Client: The site on this archaeal DUF1805 domain-containing protein combines a strand edge, whose backbone needs hydrogen-bond partners, with greasy side chains that need cover. How does a 92-residue minibinder satisfy both?

The target is: MKSTLPENAPPLLLIKGAKGYVMCGYLNIEAAEKFGSAAVIVSGVKTFDDVLNAQIKMATTKAKKMGLEPGKIVKDVIAALG

The starting binder is: QNYQVGGLNVSPAVIGGFTFERFVMPDPSESSIPRIARGFYLVFRRQTRSRRKRRRLRRVLRRFLRRYRRASGRRRLRALSDAIVEMLAVLQ

Here is the predicted structure of the unmutated complex.
């Protein structure tokens, strides 16, 4: 691997609530499922406004049971994680 | 508000009971992965006063380091991802 950062390395964006979290697609949803977390993945985002307006790409079983289903817009359902 | 730890640039905010965190990783090379993992450990350690949770976070980091040494390439990135997700689970 090169020792220098690529010019446009995307940030890792994380929104944590009391009951779970929303993360960018850098993190492994399978691990979140294994640990029983309520976790939601979005992708193609650069800012928190992007995250809040994004469609849920993947969600753990626990997150789906709380109403955070793929295809839903994050800002419409994120309160369930609070 | 912004701070640096373990080579991570962190931009935190708390809005409506949610914690918003932006992490910028200055070097995504394979050799940087242990430093990045330690950075996330230090960030998350600051977010709890619980001795039990802090011990669990440290155990996650140690387990990650062992896995990192045994792995290469994409498996090292997976180890990092798994460690971050496990640390998040500890904080819950």
């Amino acid at each position: 691997m090169k020792s220098t950062l690529p010019e446009n390395a995307p940030p890792l964006l994380l929104i944590k609530g009391a009951k779970g979290y929303v993360m960018c697609g850098y993190l492994n949803i399978e691990a979140a499922e294994k640990f029983g977390s309520a976790a939601v993945i979005v992708s193609g985002v650069k800012t928190f406004d992007d995250v809040l307006n994004a469609q849920i790409k993947m969600a753990t079983t626990k997150a789906k049971k709380m109403g955070l289903e793929p295809g839903k817009i994050v800002k419409d359902v994120i309160a369930a994680l609070g | 508000q912004n701070y640096q730890v373990g080579g991570l640039n962190v931009s935190p905010a708390v809005i409506g009971g949610f914690t918003f965190e932006r992490f910028v990783m200055p070097d995504p090379s394979e050799s940087s992965i242990p430093r990045i993992a330690r950075g996330f450990y230090l960030v998350f350690r600051r977010q709890t006063r619980s001795r039990r949770k802090r011990r669990r976070l440290r155990r996650v980091l140690r387990r990650f380091l062992r896995r990192y040494r045994r792995a290469s390439g994409r498996r090292r990135l997976r180890a990092l991802s798994d460690a971050i997700v496990e640390m998040l689970a500890v904080l819950q």

Consultant: It pairs its third strand with the target's strand and lays its third helix alongside. Every structure and binding outcome here comes from computation, not measurement. Let's call binder residues by position, reserving names like K16 for the target.

Client: The first variant has R to Y at position 22 and Q to K at 92. The arginine packs on P11, L13 and F48; the glutamine hydrogen-bonds to G20's backbone. Should these mutations be avoided?

Consultant: Yes, predicted binding drops. Tyrosine keeps the same partners and lysine bonds to the G17 and A18 backbone instead, so the contacts offer no clear explanation.

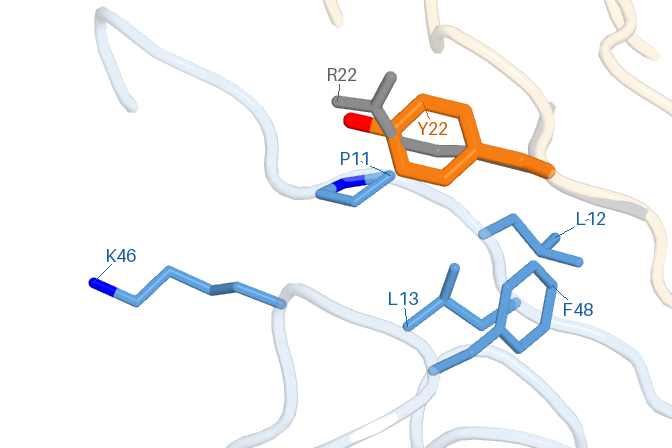
R to Y at position 22 near P11, L13 and F48, with the old side chain gray, the new orange and target residues blue. Each close-up shows one of several predicted models, with close polar atoms joined by dashes; a bond that most other predictions lack is treated as absent in the text.

Client: Take F to L at position 20, F to V at 23, D to Q at 27 and S to L at 81. The originals meet, respectively, I15 and F48; L12 and L14; L5, faintly; and N28's backbone. Do these leave binding intact?

Consultant: No, they impair modelled binding. The pose shifts: valine pairs with L14, glutamine reaches E7, N8 and A9, and the leucines find I78 and Y26. Position 18 loses I15, G17 and I78, which may outweigh those gains.

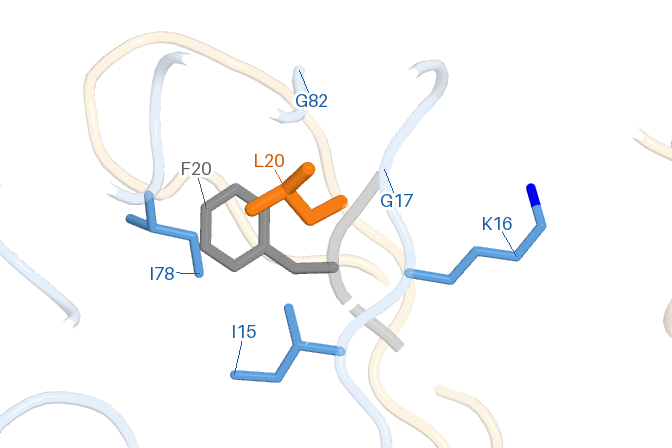
F to L at position 20 near I15, K16 and I78, with the old binder overlaid on the new pose.

Client: Next come F to M at position 18, F to R at 20, E to L at 21 and F to I at 44. Those phenylalanines cover I15, I78, F48 and L14 between them, and the glutamate forms a salt bridge with K16. Is binding preserved?

Consultant: No, it's predicted to fall. Arginine abandons I15, isoleucine makes no lasting contact, and the salt bridge disappears. Less hydrophobic cover and lost charge pairing could both contribute.

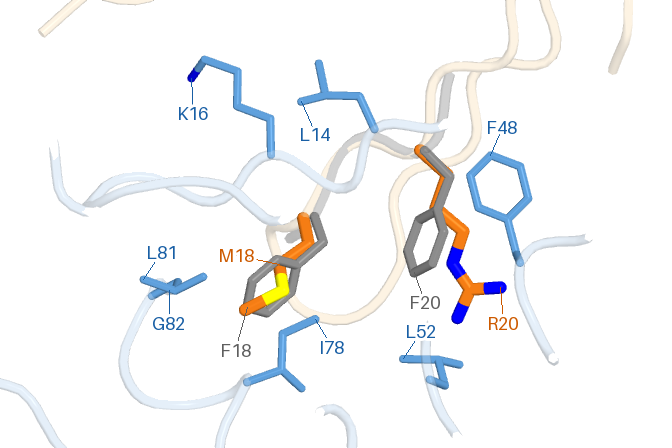
F to M at position 18 and F to R at 20, near F48, I78 and L81.

Client: Should I avoid R to M at position 22, S to M at 81, I to L at 84 and E to S at 86? The last three touch N28, L27 and F35; the arginine lies on P11, L13 and F48.

Consultant: Yes, computed binding weakens. Positions 22 and 86 keep their partners, but 81 and 84 turn toward L12. Giving up the N28 hydrogen bond and L27 packing may be costly.

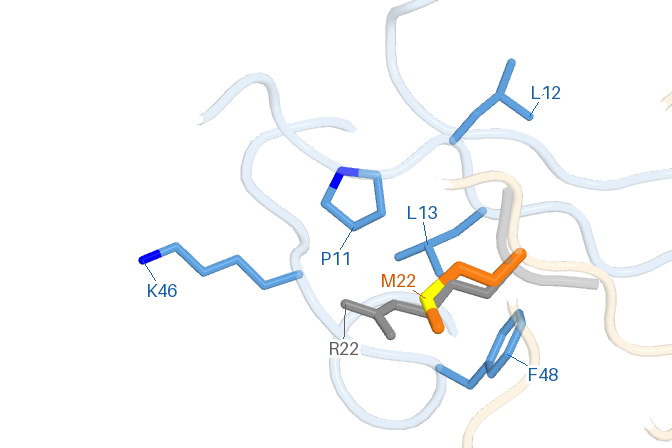
R to M at position 22 beside P11, L13 and F48.

Client: In the first helix, position 30 grazes M1 and position 40 packs on L12. Do E to Q at 30 and F to L at 40 leave binding intact?

Consultant: No, predicted binding falls sharply. Neither replacement holds a target contact, and positions 23 and 28 lose L14 and L5. The ring may have supported neighboring packing, though neither mutation is isolated.

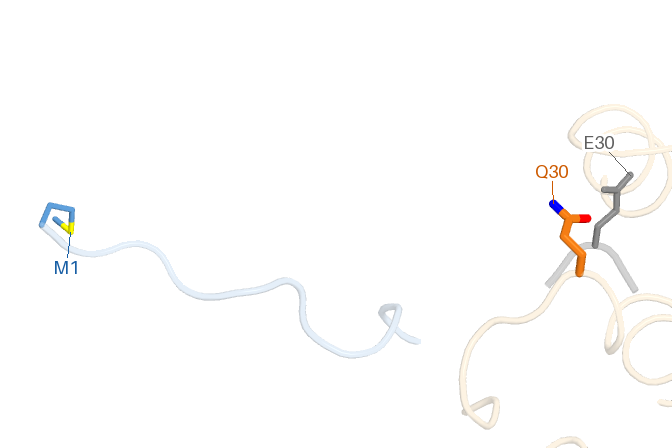
E to Q at position 30, with the target's M1.

Client: Consider F to L at position 20, R to S at 22, F to Y at 23 and E to D at 86. The strand residues cover P11 through I15 and F48; the glutamate touches F35. Is binding preserved?

Consultant: No, it's greatly reduced in the model. Serine retains only F48, tyrosine loses L14, and position 85 leaves F35. Thinner packing across this greasy surface is a plausible cause.

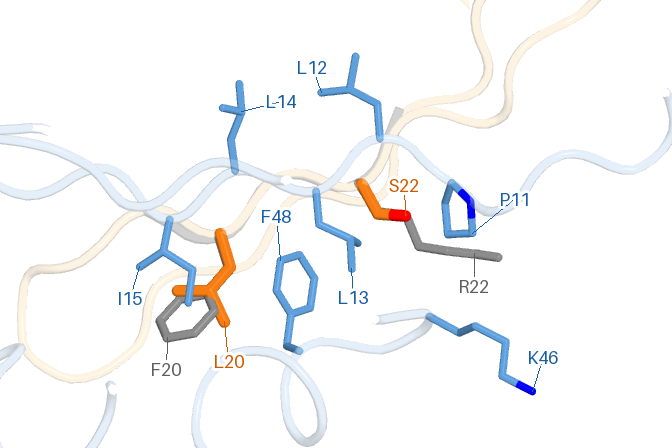
R to S at position 22 and F to L at 20, near L13, I15 and F48.

Client: Should F to I at position 20, which contacts I15 and F48, be avoided alongside P to V at 26, which has no stable partner?

Consultant: Not necessarily; the prediction is neutral. Isoleucine keeps I15 and valine stays free. The strand slides, pairing 21 with K16 and 23 with L14, perhaps offsetting the packing lost at 18.

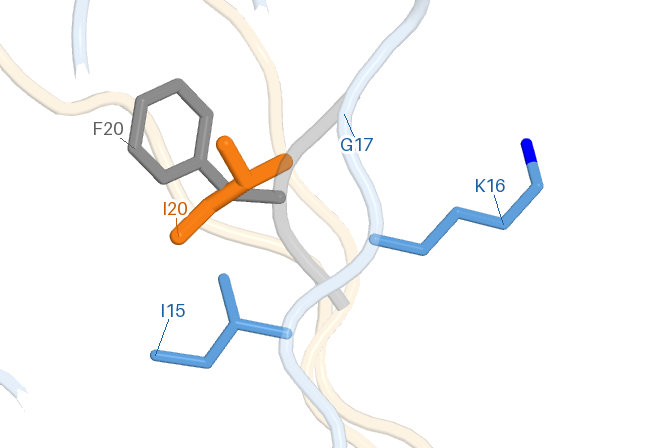
F to I at position 20 near I15, K16 and G17, with the old binder overlaid on the new pose.

Client: In the loop, position 26 is unengaged and 27 only brushes L5. Do P to R at 26 and D to I at 27 leave binding intact?

Consultant: Yes, and they improve predicted binding, making this the running best. Isoleucine packs on L5, while arginine skims A9 and P11. The strand slides here too, and the phenylalanine at 20 takes over the patch that 18 covered. Keeping that ring while giving L5 a nonpolar partner may explain the gain.

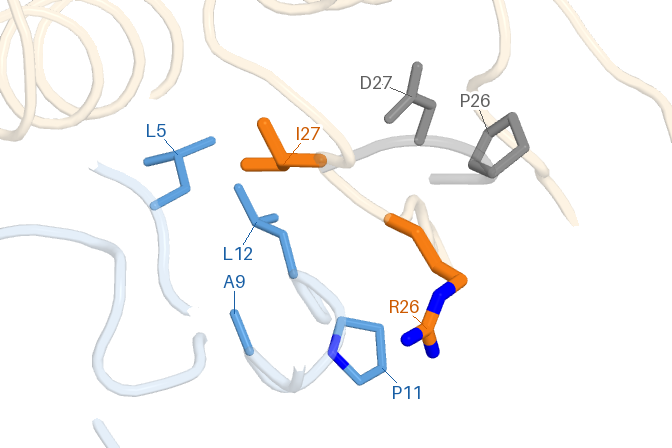
D to I at position 27 and P to R at 26 near L5, A9 and P11, with the old binder overlaid on the new pose.

Client: From there, try F to V at position 20, F to L at 23, V to E at 24 and I to Y at 27. The originals cover, respectively, the I15, I78 and L81 patch; L14 and K16; P11, L13 and F48; and L5. Is binding preserved?

Consultant: No, it's expected to decline. Valine reaches only I15, leucine loses K16, glutamate loses P11, and tyrosine trades L5 for N8. Valine seems too small to span the patch, though any of these could matter.

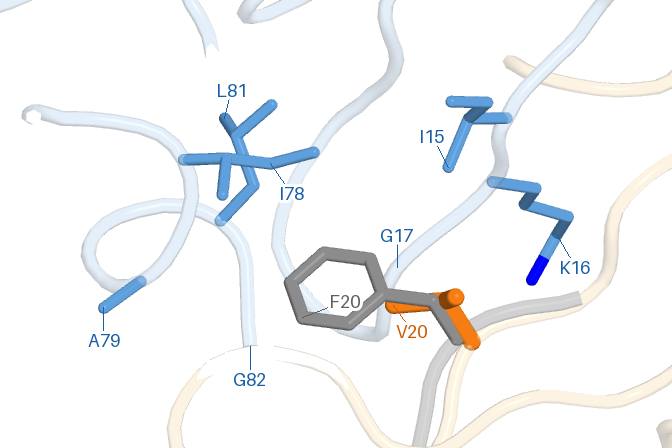
F to V at position 20 near I15, I78 and L81.

Client: Should I avoid R to V at position 22, R to A at 74, L to A at 77 and R to M at 78? They currently touch I15 and F48; T4, lightly; L5; and N28.

Consultant: Not necessarily; modelled binding is similar, so the running best stays. Valine keeps F48, position 77 finds Y26, and 74 and 78 disengage. New contacts from 13 to F48 and 80 to L12 may compensate.

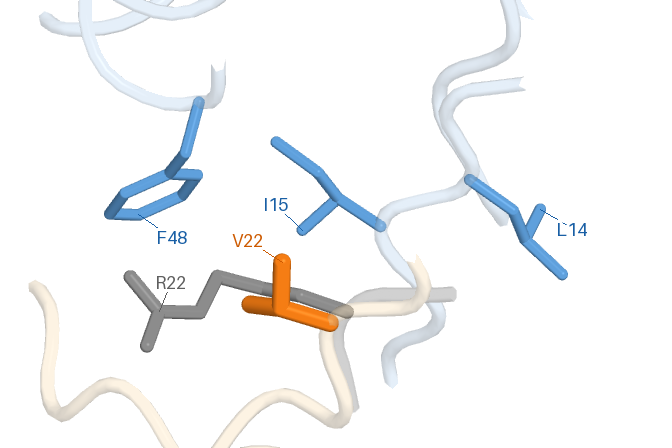
R to V at position 22 near I15 and F48.

Client: Position 20 spans I15 through G17, I78, L81 and G82, and position 47 hydrogen-bonds to K16. Do F to Q at 20 and Q to E at 47 leave binding intact?

Consultant: No, they impair predicted binding. Glutamate gains a salt bridge with K16, but position 21 loses its own. Glutamine touches only I15, again suggesting this patch suits a broad nonpolar ring.

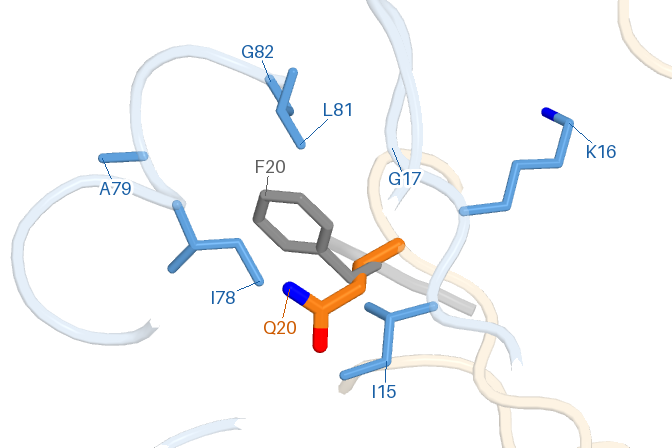
F to Q at position 20 near I15, I78 and L81.

Client: Position 21 binds K16 through backbone and charge; 81 touches L27 and bonds to N28's backbone. Is binding preserved with E to Q at 21 and S to A at 81?

Consultant: No, computed binding is reduced. The strand slips back, pairing 21 with L14, and alanine, lacking a hydroxyl, scarcely reaches L27. The lost polar contacts may have helped hold the alignment.

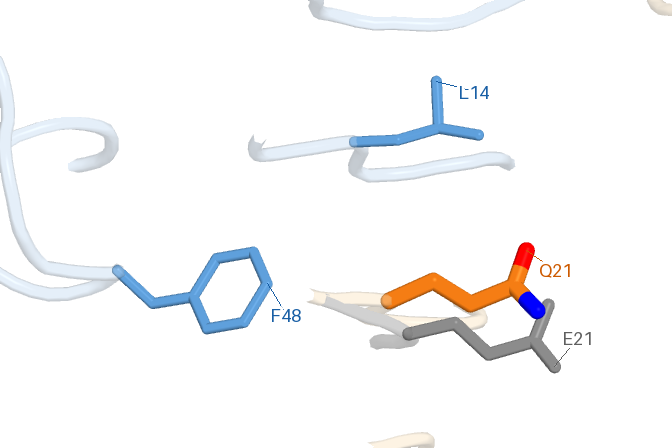
E to Q at position 21 near L14 and F48, with the old binder overlaid on the new pose.

Client: Should I avoid G to D at position 16, F to H at 18, V to R at 24 and M to V at 25? The originals meet A79, faintly; G82; P11, L13 and F48; and L12.

Consultant: No, together they boost predicted binding and become the running best. Aspartate and histidine pack on A79, arginine keeps position 24's partners, and valine retains the backbone bond to L12. Position 81 adds a bond to Y26's backbone. These extra edge contacts may help, but no single mutation can take credit.

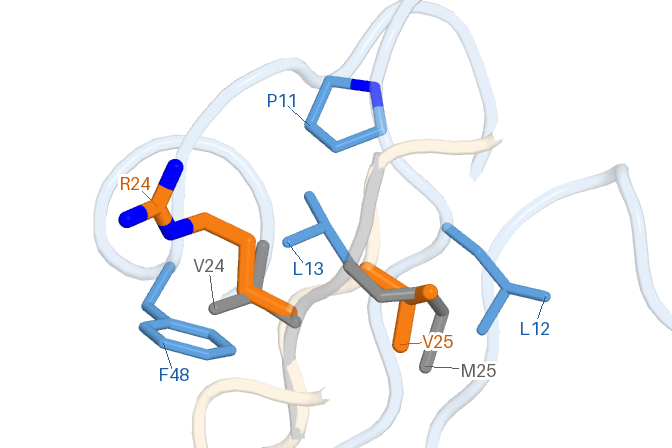
V to R at position 24 and M to V at 25, near P11, L12, L13 and F48.

Client: Now position 18 touches A79 and G82, and 21 pairs with K16's backbone. Do H to V at 18 and E to Q at 21 leave binding intact?

Consultant: Yes, essentially untouched in the model, so neither is adopted. Valine keeps only G82, and the backbone pairing survives. The charge at 21 appears dispensable here.

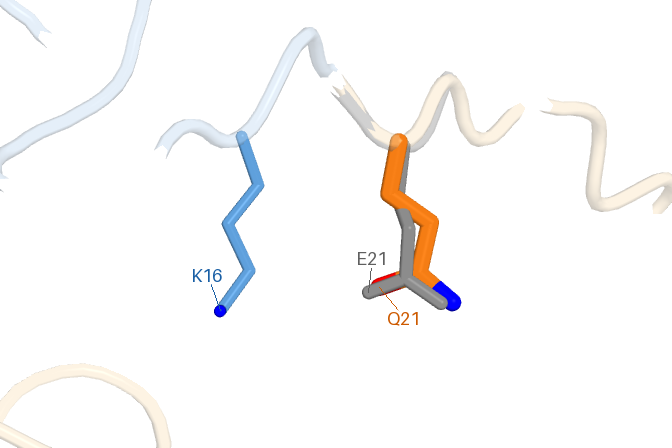
E to Q at position 21 beside K16.

Client: Take F to W at position 44, R to T at 76, L to F at 77 and V to S at 85. Position 44 touches K16, 76 nothing steadily, 77 L5, and 85 A31, A32 and F35. Is binding preserved?

Consultant: Yes, the prediction is essentially unchanged. Serine keeps just A31, while tryptophan adds L14, threonine K2 and phenylalanine Y26. Gains and losses may cancel.

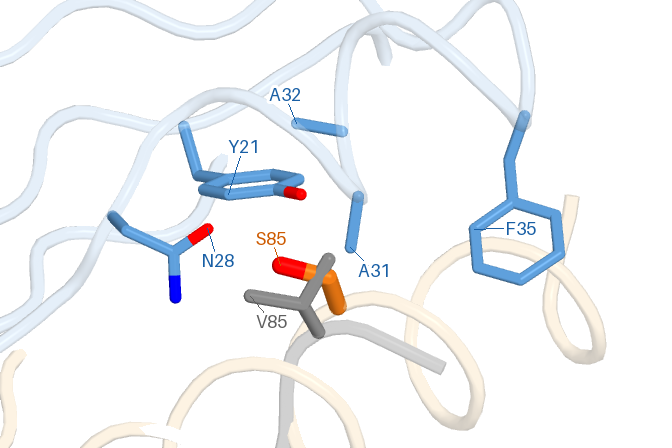
V to S at position 85 near A31, A32 and F35.

Client: Should R to Y at position 22, on I15 and F48, and F to H at 23, on L14 and K16, be avoided?

Consultant: Not necessarily; they're computed to be neutral. Histidine loses K16, but the remaining packing and backbone pairing persist, which is probably enough.

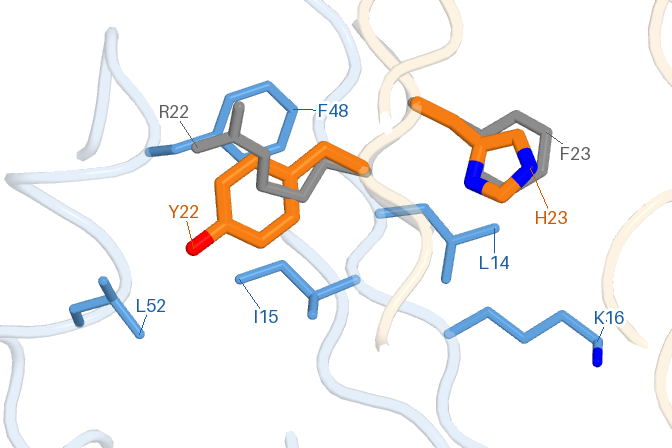
F to H at position 23 and R to Y at 22, near L14, I15 and F48.

Client: Consider E to D at position 30, S to K at 72, S to Y at 81 and E to Q at 86. Position 30 skims S3 through L5, 72 is free, 81 bonds to the Y26 and N28 backbone, and 86 touches F35. Do these leave binding intact?

Consultant: Yes, expected binding hardly moves. Aspartate bonds to T4, lysine stays free and glutamine keeps F35. Tyrosine packs on L12, M23, C24 and Y26, possibly repaying the lost hydrogen bonds.

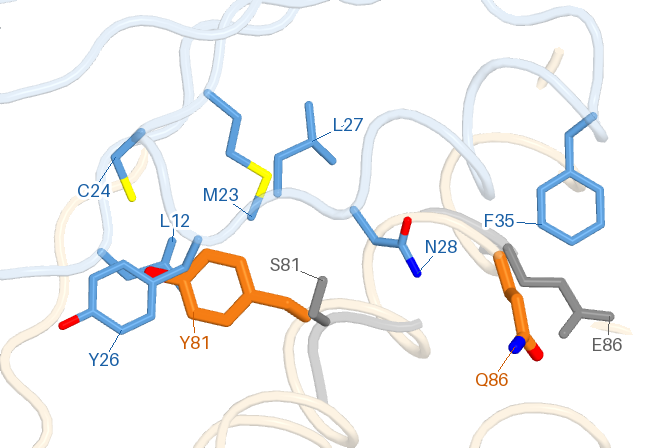
S to Y at position 81 and E to Q at 86, near M23, Y26, N28 and F35.

Client: Position 30 lightly touches S3 through L5, and 88 packs on L14, K16 and Y21. Is binding preserved with E to Q at 30 and L to Q at 88?

Consultant: Yes, essentially preserved in the prediction. Position 30 settles on S3, and 88 keeps L14 and Y21, presumably using glutamine's short hydrocarbon stretch.

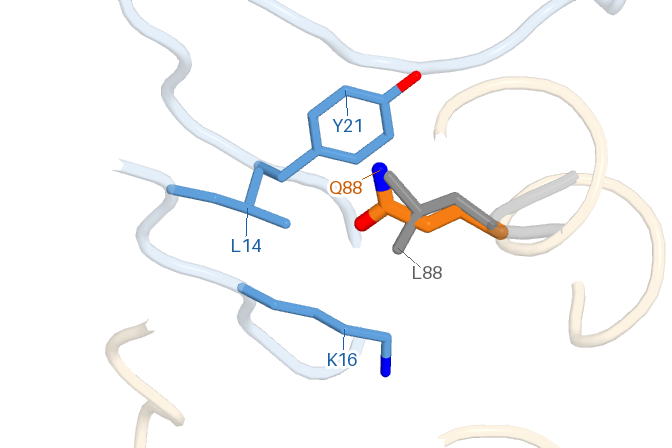
L to Q at position 88 near L14, K16 and Y21.

Client: Should I avoid R to M at position 24, on P11, L13 and F48, with I to L at 27, on L5?

Consultant: Not necessarily; predicted binding is level. Methionine keeps the same partners, suggesting packing matters more than charge there. Leucine exchanges L5 for Y26.

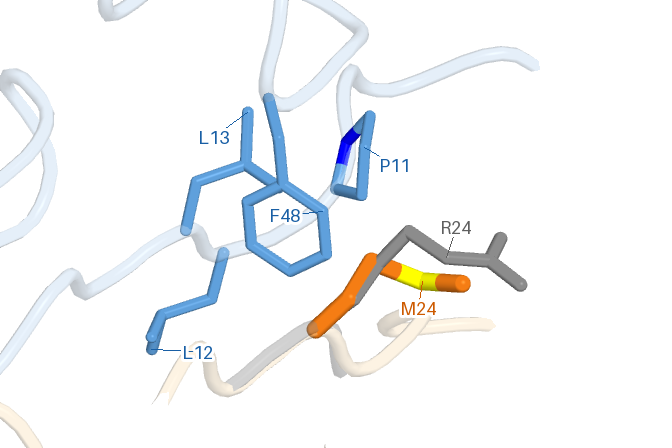
R to M at position 24 beside P11, L13 and F48.

Client: Which design comes out best?

Consultant: The one carrying arginine at 26, isoleucine at 27, aspartate at 16, histidine at 18, arginine at 24 and valine at 25. It's predicted to bind far better than the start, with a confidently modelled interface.

Its sequence is: QNYQVGGLNVSPAVIDGHTFERFRVRIPSESSIPRIARGFYLVFRRQTRSRRKRRRLRRVLRRFLRRYRRASGRRRLRALSDAIVEMLAVLQ

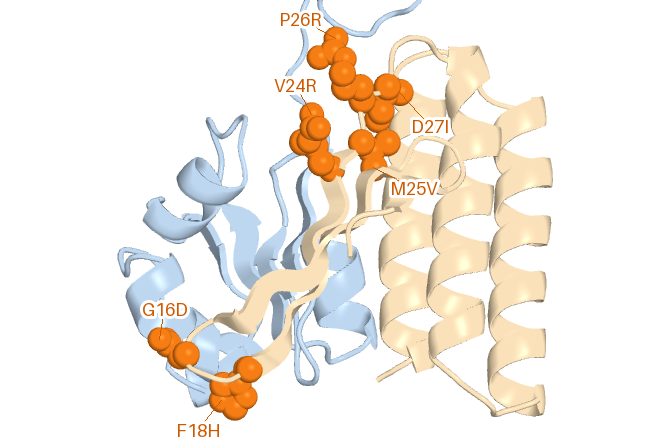
The whole final complex, with the target pale blue, the binder pale orange and changed side chains as orange spheres.

Client: What does this target want from a binder?

Consultant: The predictions favor backbone pairing of positions 21, 23 and 25 with K16, L14 and L12, with phenylalanine at 20 spanning I15, I78 and L81. They favor side chains at 22 and 24 with enough hydrocarbon to lie on F48, charged or not, and a nonpolar residue at 27. On the helix, serine at 81 and aspartate at 82 bond around N28, while 84, 85 and 88 cover L27, F35 and Y21, with some latitude.

They disfavor small or polar residues at 20 in this alignment and, more tentatively, shrinking the ring at 40 or removing the hydroxyl at 81 without compensating packing. Because these mutations come in groups, each single-position preference remains an inference.